User: The target is the UPF0102 protein Mmwyl1_2395 from Marinomonas: MRPVTSFLNRKKAPKNNGDKAEQAAEAFLRKQGLRFVERNFFCRIGEIDLIFLDQNTYVFVEVRFRANNTHGNAAESLGQSKLKKVRNSAALWLQKNNKVNNSSRFDAILFDEKIDSQHLTWLKAVF

The starting design is a 64-residue minibinder: MSEEERRREEAEKILKRLRERGVIRFEGKRLDAKLSVEDLAEILPYIPEITKNIRGPIIIELPQ

Co-folded model of the target and the binder:
């Protein structure tokens, strides 16, 4: 989802919906007891929205938001090619950080309609 | 019947079956589920309808 700056007046330095969703997902996962590691890891083969640690397991998180669109929900916006890029990026991250011996899993945080905990779905180990 | 009503009815039917099987649990306005891949595939298209009714986080875990 591309930023929609024309939707938000610039009265307060508005963040795009992707940034808002990632911030809300991070806050939620912190409240669930996961340890924050990194946000917006970029590499040549892809990107990872959030990285957390759940005990000894690294959790690579994809965050999606779908505003009230009748042609699909946030879960349906999880494209297989994107998820493959997340997996490949995570392997690189683990190698670069000498964490290849740790367990890892792939989660999704989905927001449908609004970006808050009342509209949040957490899919654990979903890809 | 409207498409919105059809989707809501289907979501409620799926949730009822899952609740009867003991794989979902409500804690206030939080829904926790431990679902097979097949159950997840069945419910995933209806998450927006479920979210509107629960109005709290939905946490779904797959077995390993």
């Amino acid at each position: 989802m591309r930023p929609v700056t024309s939707f938000l007046n610039r009265k307060k330095a508005p963040k795009n919906n992707g940034d808002k969703a990632e911030q809300a997902a991070e806050a939620f996962l912190r409240k669930q007891g996961l340890r924050f590691v990194e946000r917006n890891f970029f590499c040549r083969i892809g990107e990872i929205d959030l990285i957390f640690l759940d005990q000894n397991t690294y959790v690579f998180v994809e965050v999606r938001f779908r505003a009230n669109n009748t042609h699909g929900n946030a879960a349906e916006s999880l494209g297989q090619s994107k998820l493959k890029k997340v997996r490949n990026s995570a392997a690189l991250w683990l190698q670069k950080n000498n964490k290849v011996n740790n367990s890892s899993r792939f989660d999704a945080i989905l927001f449908d309609e609004k970006i808050d905990s009342q509209h949040l779905t957490w899919l654990k180990a979903v890809f | 019947m409207s498409e919105e009503e059809r989707r809501r009815e289907e979501a409620e039917k799926i949730l009822k079956r899952l609740r009867e099987r003991g794989v979902i649990r409500f804690e206030g306005k939080r829904l926790d589920a431990k679902l097979s891949v097949e159950d997840l595939a069945e419910i995933l298209p209806y998450i927006p309808e479920i979210t509107k009714n629960i109005r709290g986080p939905i946490i779904i875990e797959l077995p390993q």

How does it sit?

Expert: All structures and binding effects here are computed, not measured. The binder's third strand pairs with a target strand, with I58, I60 and L62 making backbone hydrogen bonds to target L120, W122 and K124. Alongside, binder I47, P48 and T51 in the third helix rest against target T121, N73 and D112, and H119, respectively. Binder L44 contacts target N73, A75 and L123, while binder R30 hydrogen-bonds to target Q32.

User: Taking that as the baseline, what does the substitution R55I do?

Expert: Predicted affinity decreases sharply. Binder R55 lies in a loop and only grazes target Q118, yet isoleucine leaves no reliable pose. That light contact cannot explain the loss; the loop may need a polar, flexible residue.

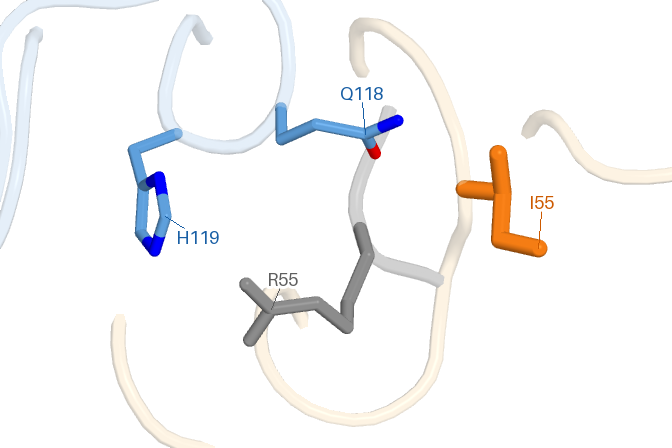
R55I near target Q118 and H119, with the old side chain gray, the new one orange and target residues blue. Here and below, any dashes link polar atoms that lie close in one sampled model; the discussion ignores those that don't recur across predictions.

User: And K52I?

Expert: It is expected to hurt badly. Binder K52, in the third helix, brushes target E113, and the variant's placement is uncertain. Removing a positive charge beside that acid may be the problem.

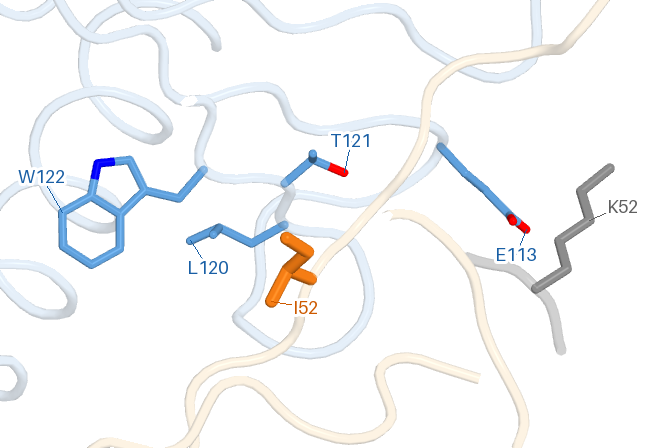
K52I overlaid on the earlier pose, with target E113, L120, T121 and W122.

User: What about E9R?

Expert: It ranks about the same, so the baseline stays. Neither side chain makes lasting target contact from the binder's first helix, which probably explains why reversing the charge matters little.

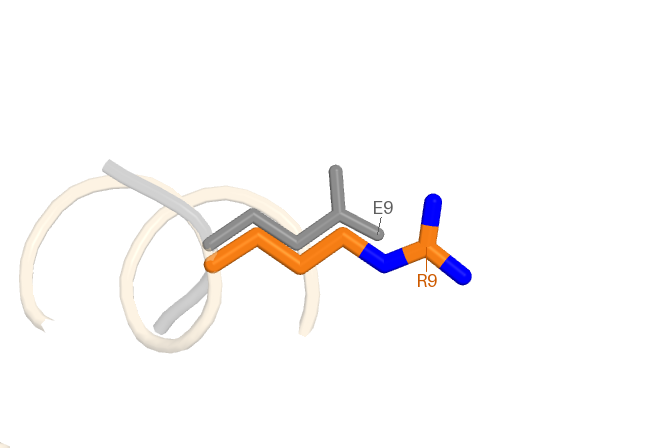
E9R, with no target residue close enough to draw.

User: How does P48A+E61D fare?

Expert: It is a much poorer predicted binder. In the baseline, binder P48 rests on target N73 and D112, and binder E61 on target K124. Both substitutions trim a contacting side chain, and no dependable pose emerges. This step cannot separate their effects.

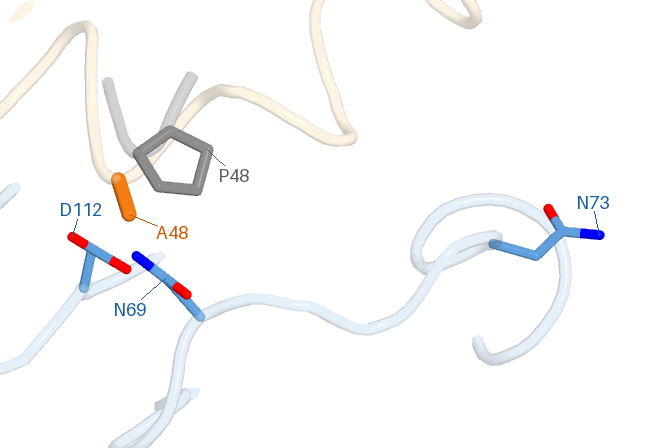
P48A with target N69, N73 and D112.

User: What happens with I47Q?

Expert: It ranks far lower. Binder I47 sits against target T121, whereas the glutamine variant cannot be placed with confidence. A polar amide is probably a poor replacement for a hydrocarbon where helix meets strand.

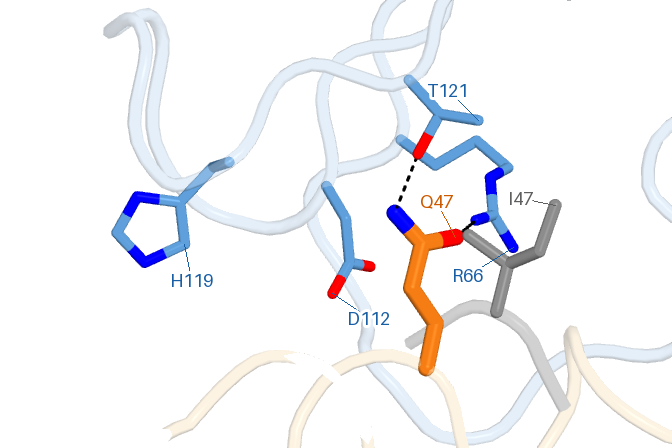
I47Q with target R66, D112, H119 and T121.

User: What does T51L do?

Expert: It is expected to help, and becomes the baseline. Binder position 51 leans on target H119 both before and after. With the partner unchanged, leucine may simply cover the histidine ring better, and it generally suits a helix more than threonine does.

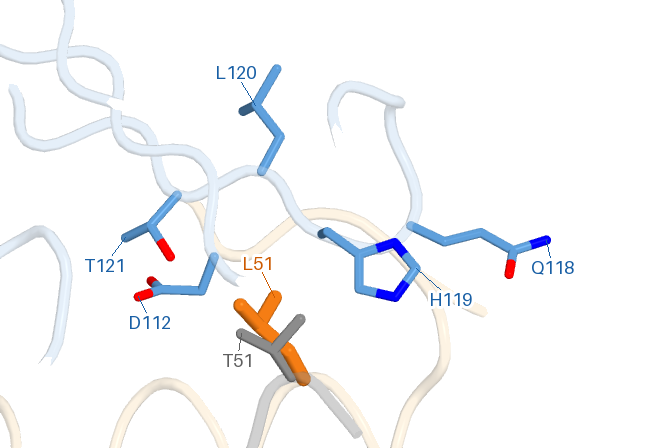
T51L with target H119 and its neighbors D112, Q118, L120 and T121.

User: And L62V?

Expert: Predicted affinity increases, so it joins T51L in the baseline. Binder position 62 keeps its backbone hydrogen bond to target K124 but stops packing against target V126. The contacts do not explain the gain, though valine's preference for strands might steady the pairing.

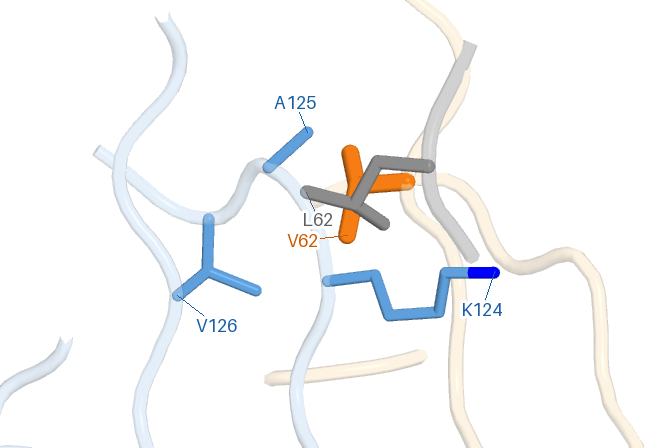
L62V with target K124, A125 and V126.

User: What about L40N+P48L?

Expert: This is expected to be a far weaker binder, with no trustworthy pose. In the baseline, binder L40 in the second helix skims target L123 and V126, and binder P48 meets target D112. Both failed pairs replace P48, which casts suspicion there, but a polar asparagine could also disturb the second helix.

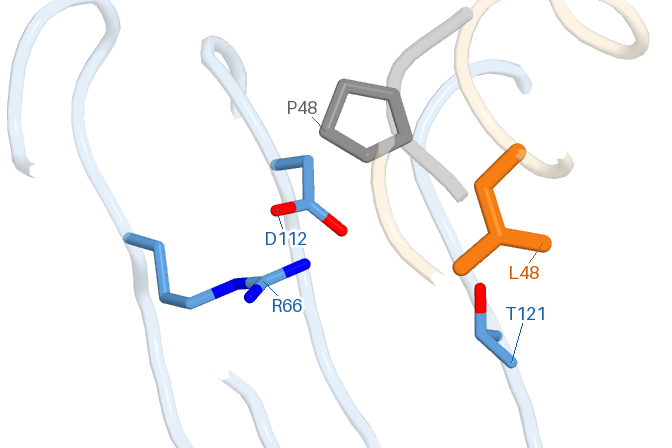
P48L overlaid on the earlier pose, with target R66, D112 and T121.

User: How does K52R+P63L do?

Expert: It is a better predicted binder, and both substitutions are carried forward. Binder R52 turns lysine's glancing contact with target E113 into a salt bridge, while position 63 has no steady contact either way. Binder V62 now packs against target A125 and V126, and binder I59 and E61 lose their packing against target K124. The salt bridge is a plausible cause, but neither substitution is tested alone.

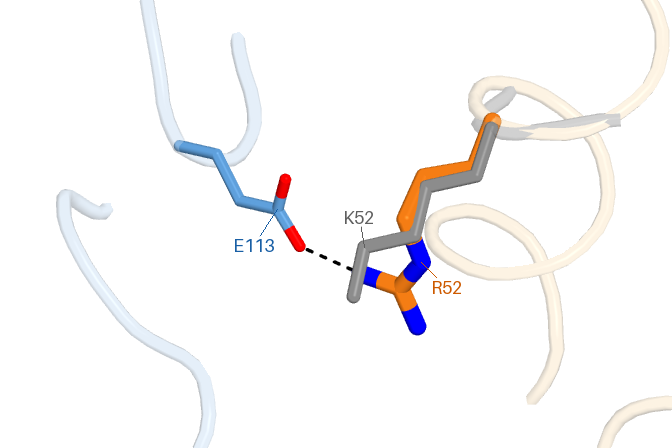
K52R with target E113.

User: What does I58Y do?

Expert: It ranks lower. Tyrosine keeps this strand position's backbone bonds to target L120 and W122 and its contact with target T121. Binder L44 gains contact with target L123, and binder R55 and G56 with target Q118, but binder I47 loses T121. The large ring may crowd the space between the binder's strand and helix.

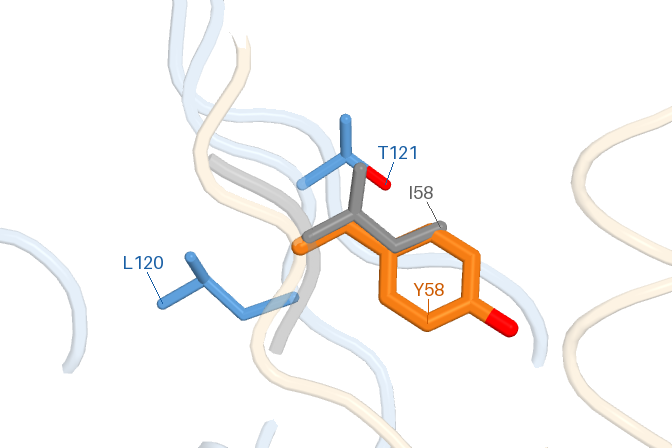
I58Y with target L120 and T121.

User: And P45V?

Expert: Predicted affinity is essentially unchanged, and proline stays. Binder P45, in a loop, now only brushes target N73, and valine makes no lasting contact. Binder V37, L40 and L44 pick up target V4, while binder P48 loses target D112, changes that may offset each other.

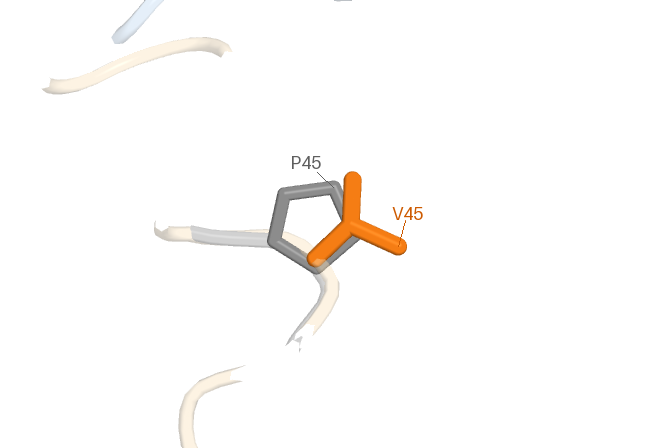
P45V with the old binder overlaid on the new pose and no target residue close enough to draw.

User: What about L51H?

Expert: It ranks level with the baseline, which keeps leucine. Histidine still meets target H119, packs against target L120, and hydrogen-bonds to target T121 and the backbone of Q118 and L120. The cost of taking polar groups out of water may cancel the benefit of those bonds.

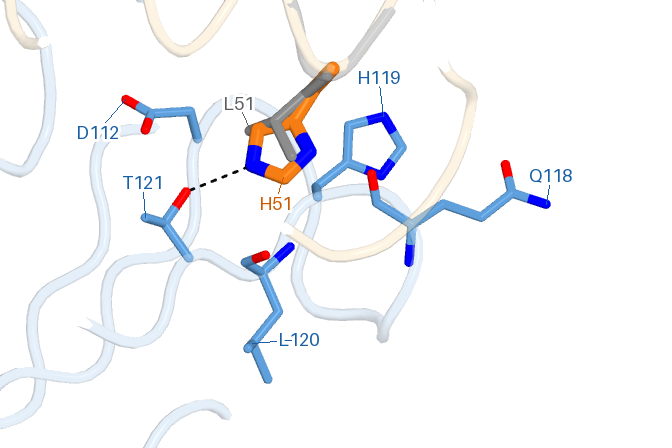
L51H with target D112, Q118, H119, L120 and T121.

User: How does L40T+P57V fare?

Expert: It is expected to make little difference and is not kept. Threonine gives up binder L40's faint contacts with target L123 and V126, while binder L44 gains L123. In the loop before the third strand, binder V57 retains proline's contact with target F28 and adds target L120. Both positions seem tolerant, unless their effects cancel.

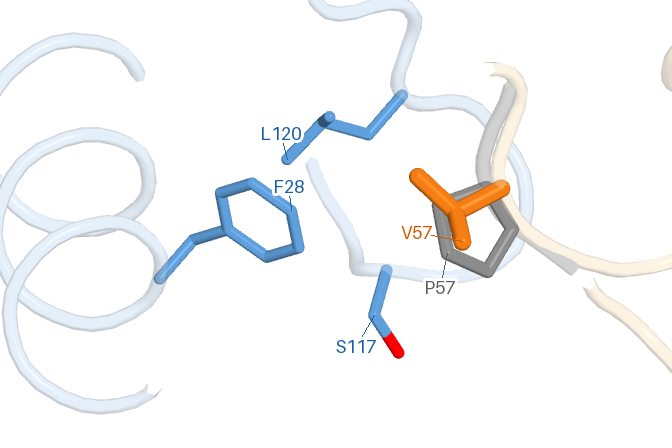
P57V with target F28, S117 and L120.

User: And L40M+R55F?

Expert: Predicted affinity decreases steeply, and the pose becomes unreliable. The original binder residues touch the target only lightly, L40 at L123 and V126, and R55 at Q118. The resemblance to R55I suggests that position 55 dislikes hydrophobic side chains, though methionine may contribute.

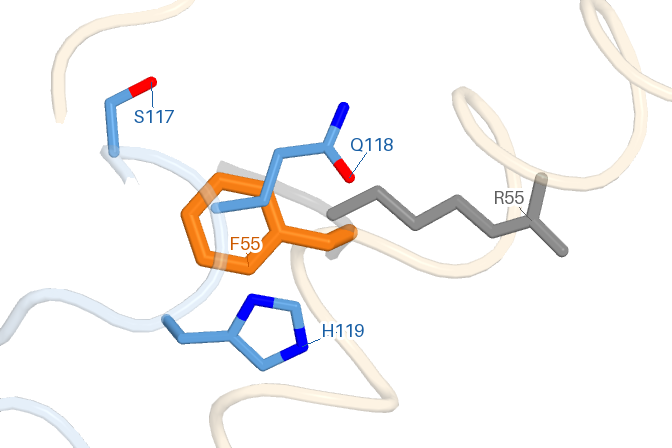
R55F overlaid on the earlier pose, with target S117, Q118 and H119.

User: What does L51Y+I59M do?

Expert: It is expected to hurt greatly. Binder Y51 spreads beyond target H119 to D112, Q118 and L120, hydrogen-bonding to T121 and the nearby target backbone. Binder M59 keeps isoleucine's contacts with target F28 and W122, but the bond between binder R30 and target Q32 disappears. Tyrosine may be too bulky, or methionine may loosen the strand; the added contacts do not rescue the pair.

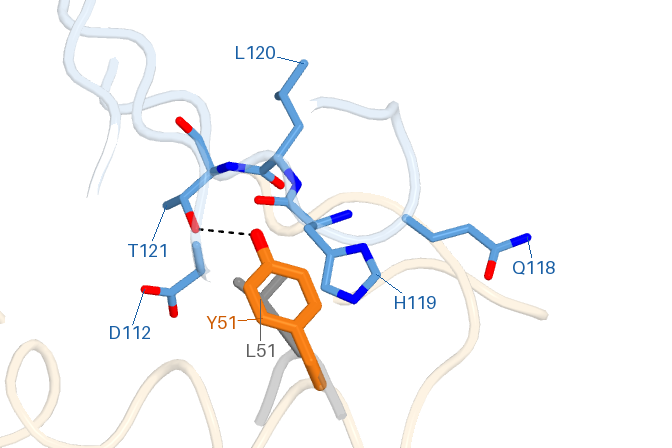
L51Y with target D112, Q118, H119, L120 and T121.

User: What about E61L?

Expert: It is a far poorer predicted binder. Binder E61 lightly touches target K124, whereas leucine grazes target Q80 in a shifted pose. Binder R30 loses target Q32, and binder L44 and P48 lose target N73. An acid near K124 may help hold the binder in position.

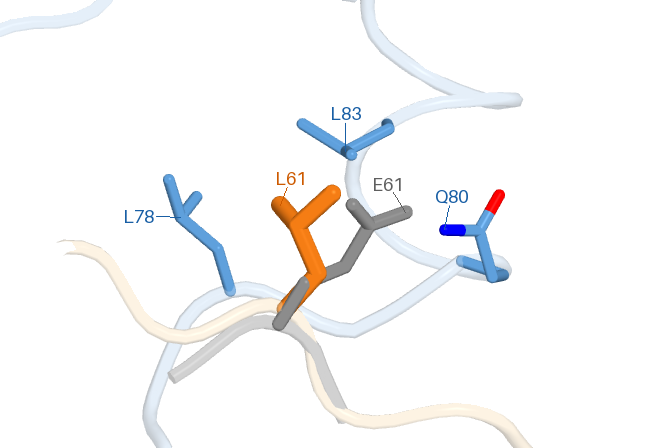
E61L with target L78, Q80 and L83, the old binder overlaid on the new pose.

User: And E61D by itself?

Expert: It ranks about the same, so glutamate stays. Aspartate preserves both the negative charge and the light contact with target K124. This points toward P48A as the trouble in the earlier pair, although the baseline has changed since then.

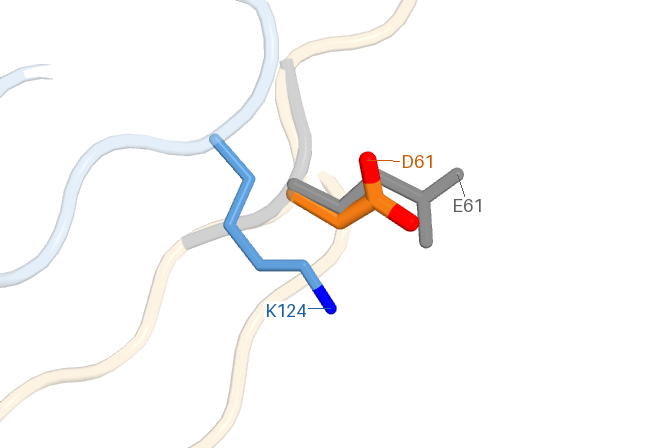
E61D with target K124.

User: Which design is best overall?

Expert: The one carrying T51L+K52R+L62V+P63L, which is expected to be a much stronger binder than the start and has a confidently modelled interface: MSEEERRREEAEKILKRLRERGVIRFEGKRLDAKLSVEDLAEILPYIPEILRNIRGPIIIEVLQ

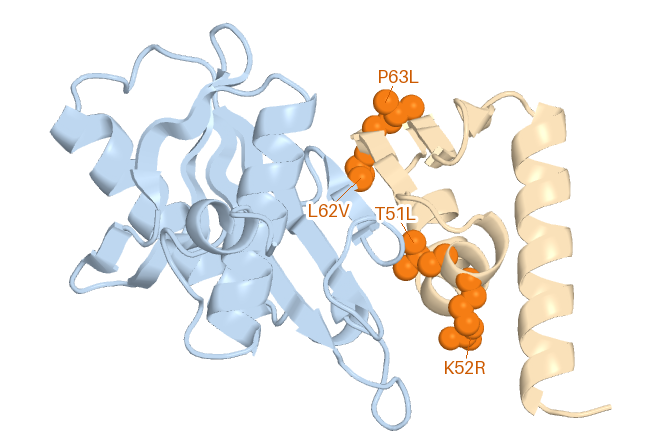
The final complex, with the target pale blue, the binder pale orange and side chains that differ from the start as orange spheres.

User: What does this target want from a binder?

Expert: The predictions favor a strand that pairs through binder positions 58, 60 and 62 with target L120, W122 and K124. They prefer isoleucine to tyrosine at 58 and valine to leucine at 62. The best design also sets binder P57 and I59 against target F28, and keeps the hydrogen bonds from binder R30 to target Q32 and from binder L44's backbone to target N73.

In the binder's third helix, they favor hydrophobic I47 against target T121, probably P48 against target N73 and D112, leucine or histidine at 51 against target H119, and a positive side chain at 52 facing target E113. Binder position 61 appears to need an acid near target K124.

The predictions argue against glutamine at binder position 47, a bulky ring at 58, and hydrophobic replacements at 52, 55 and 61, even where the original residue hardly contacts the target.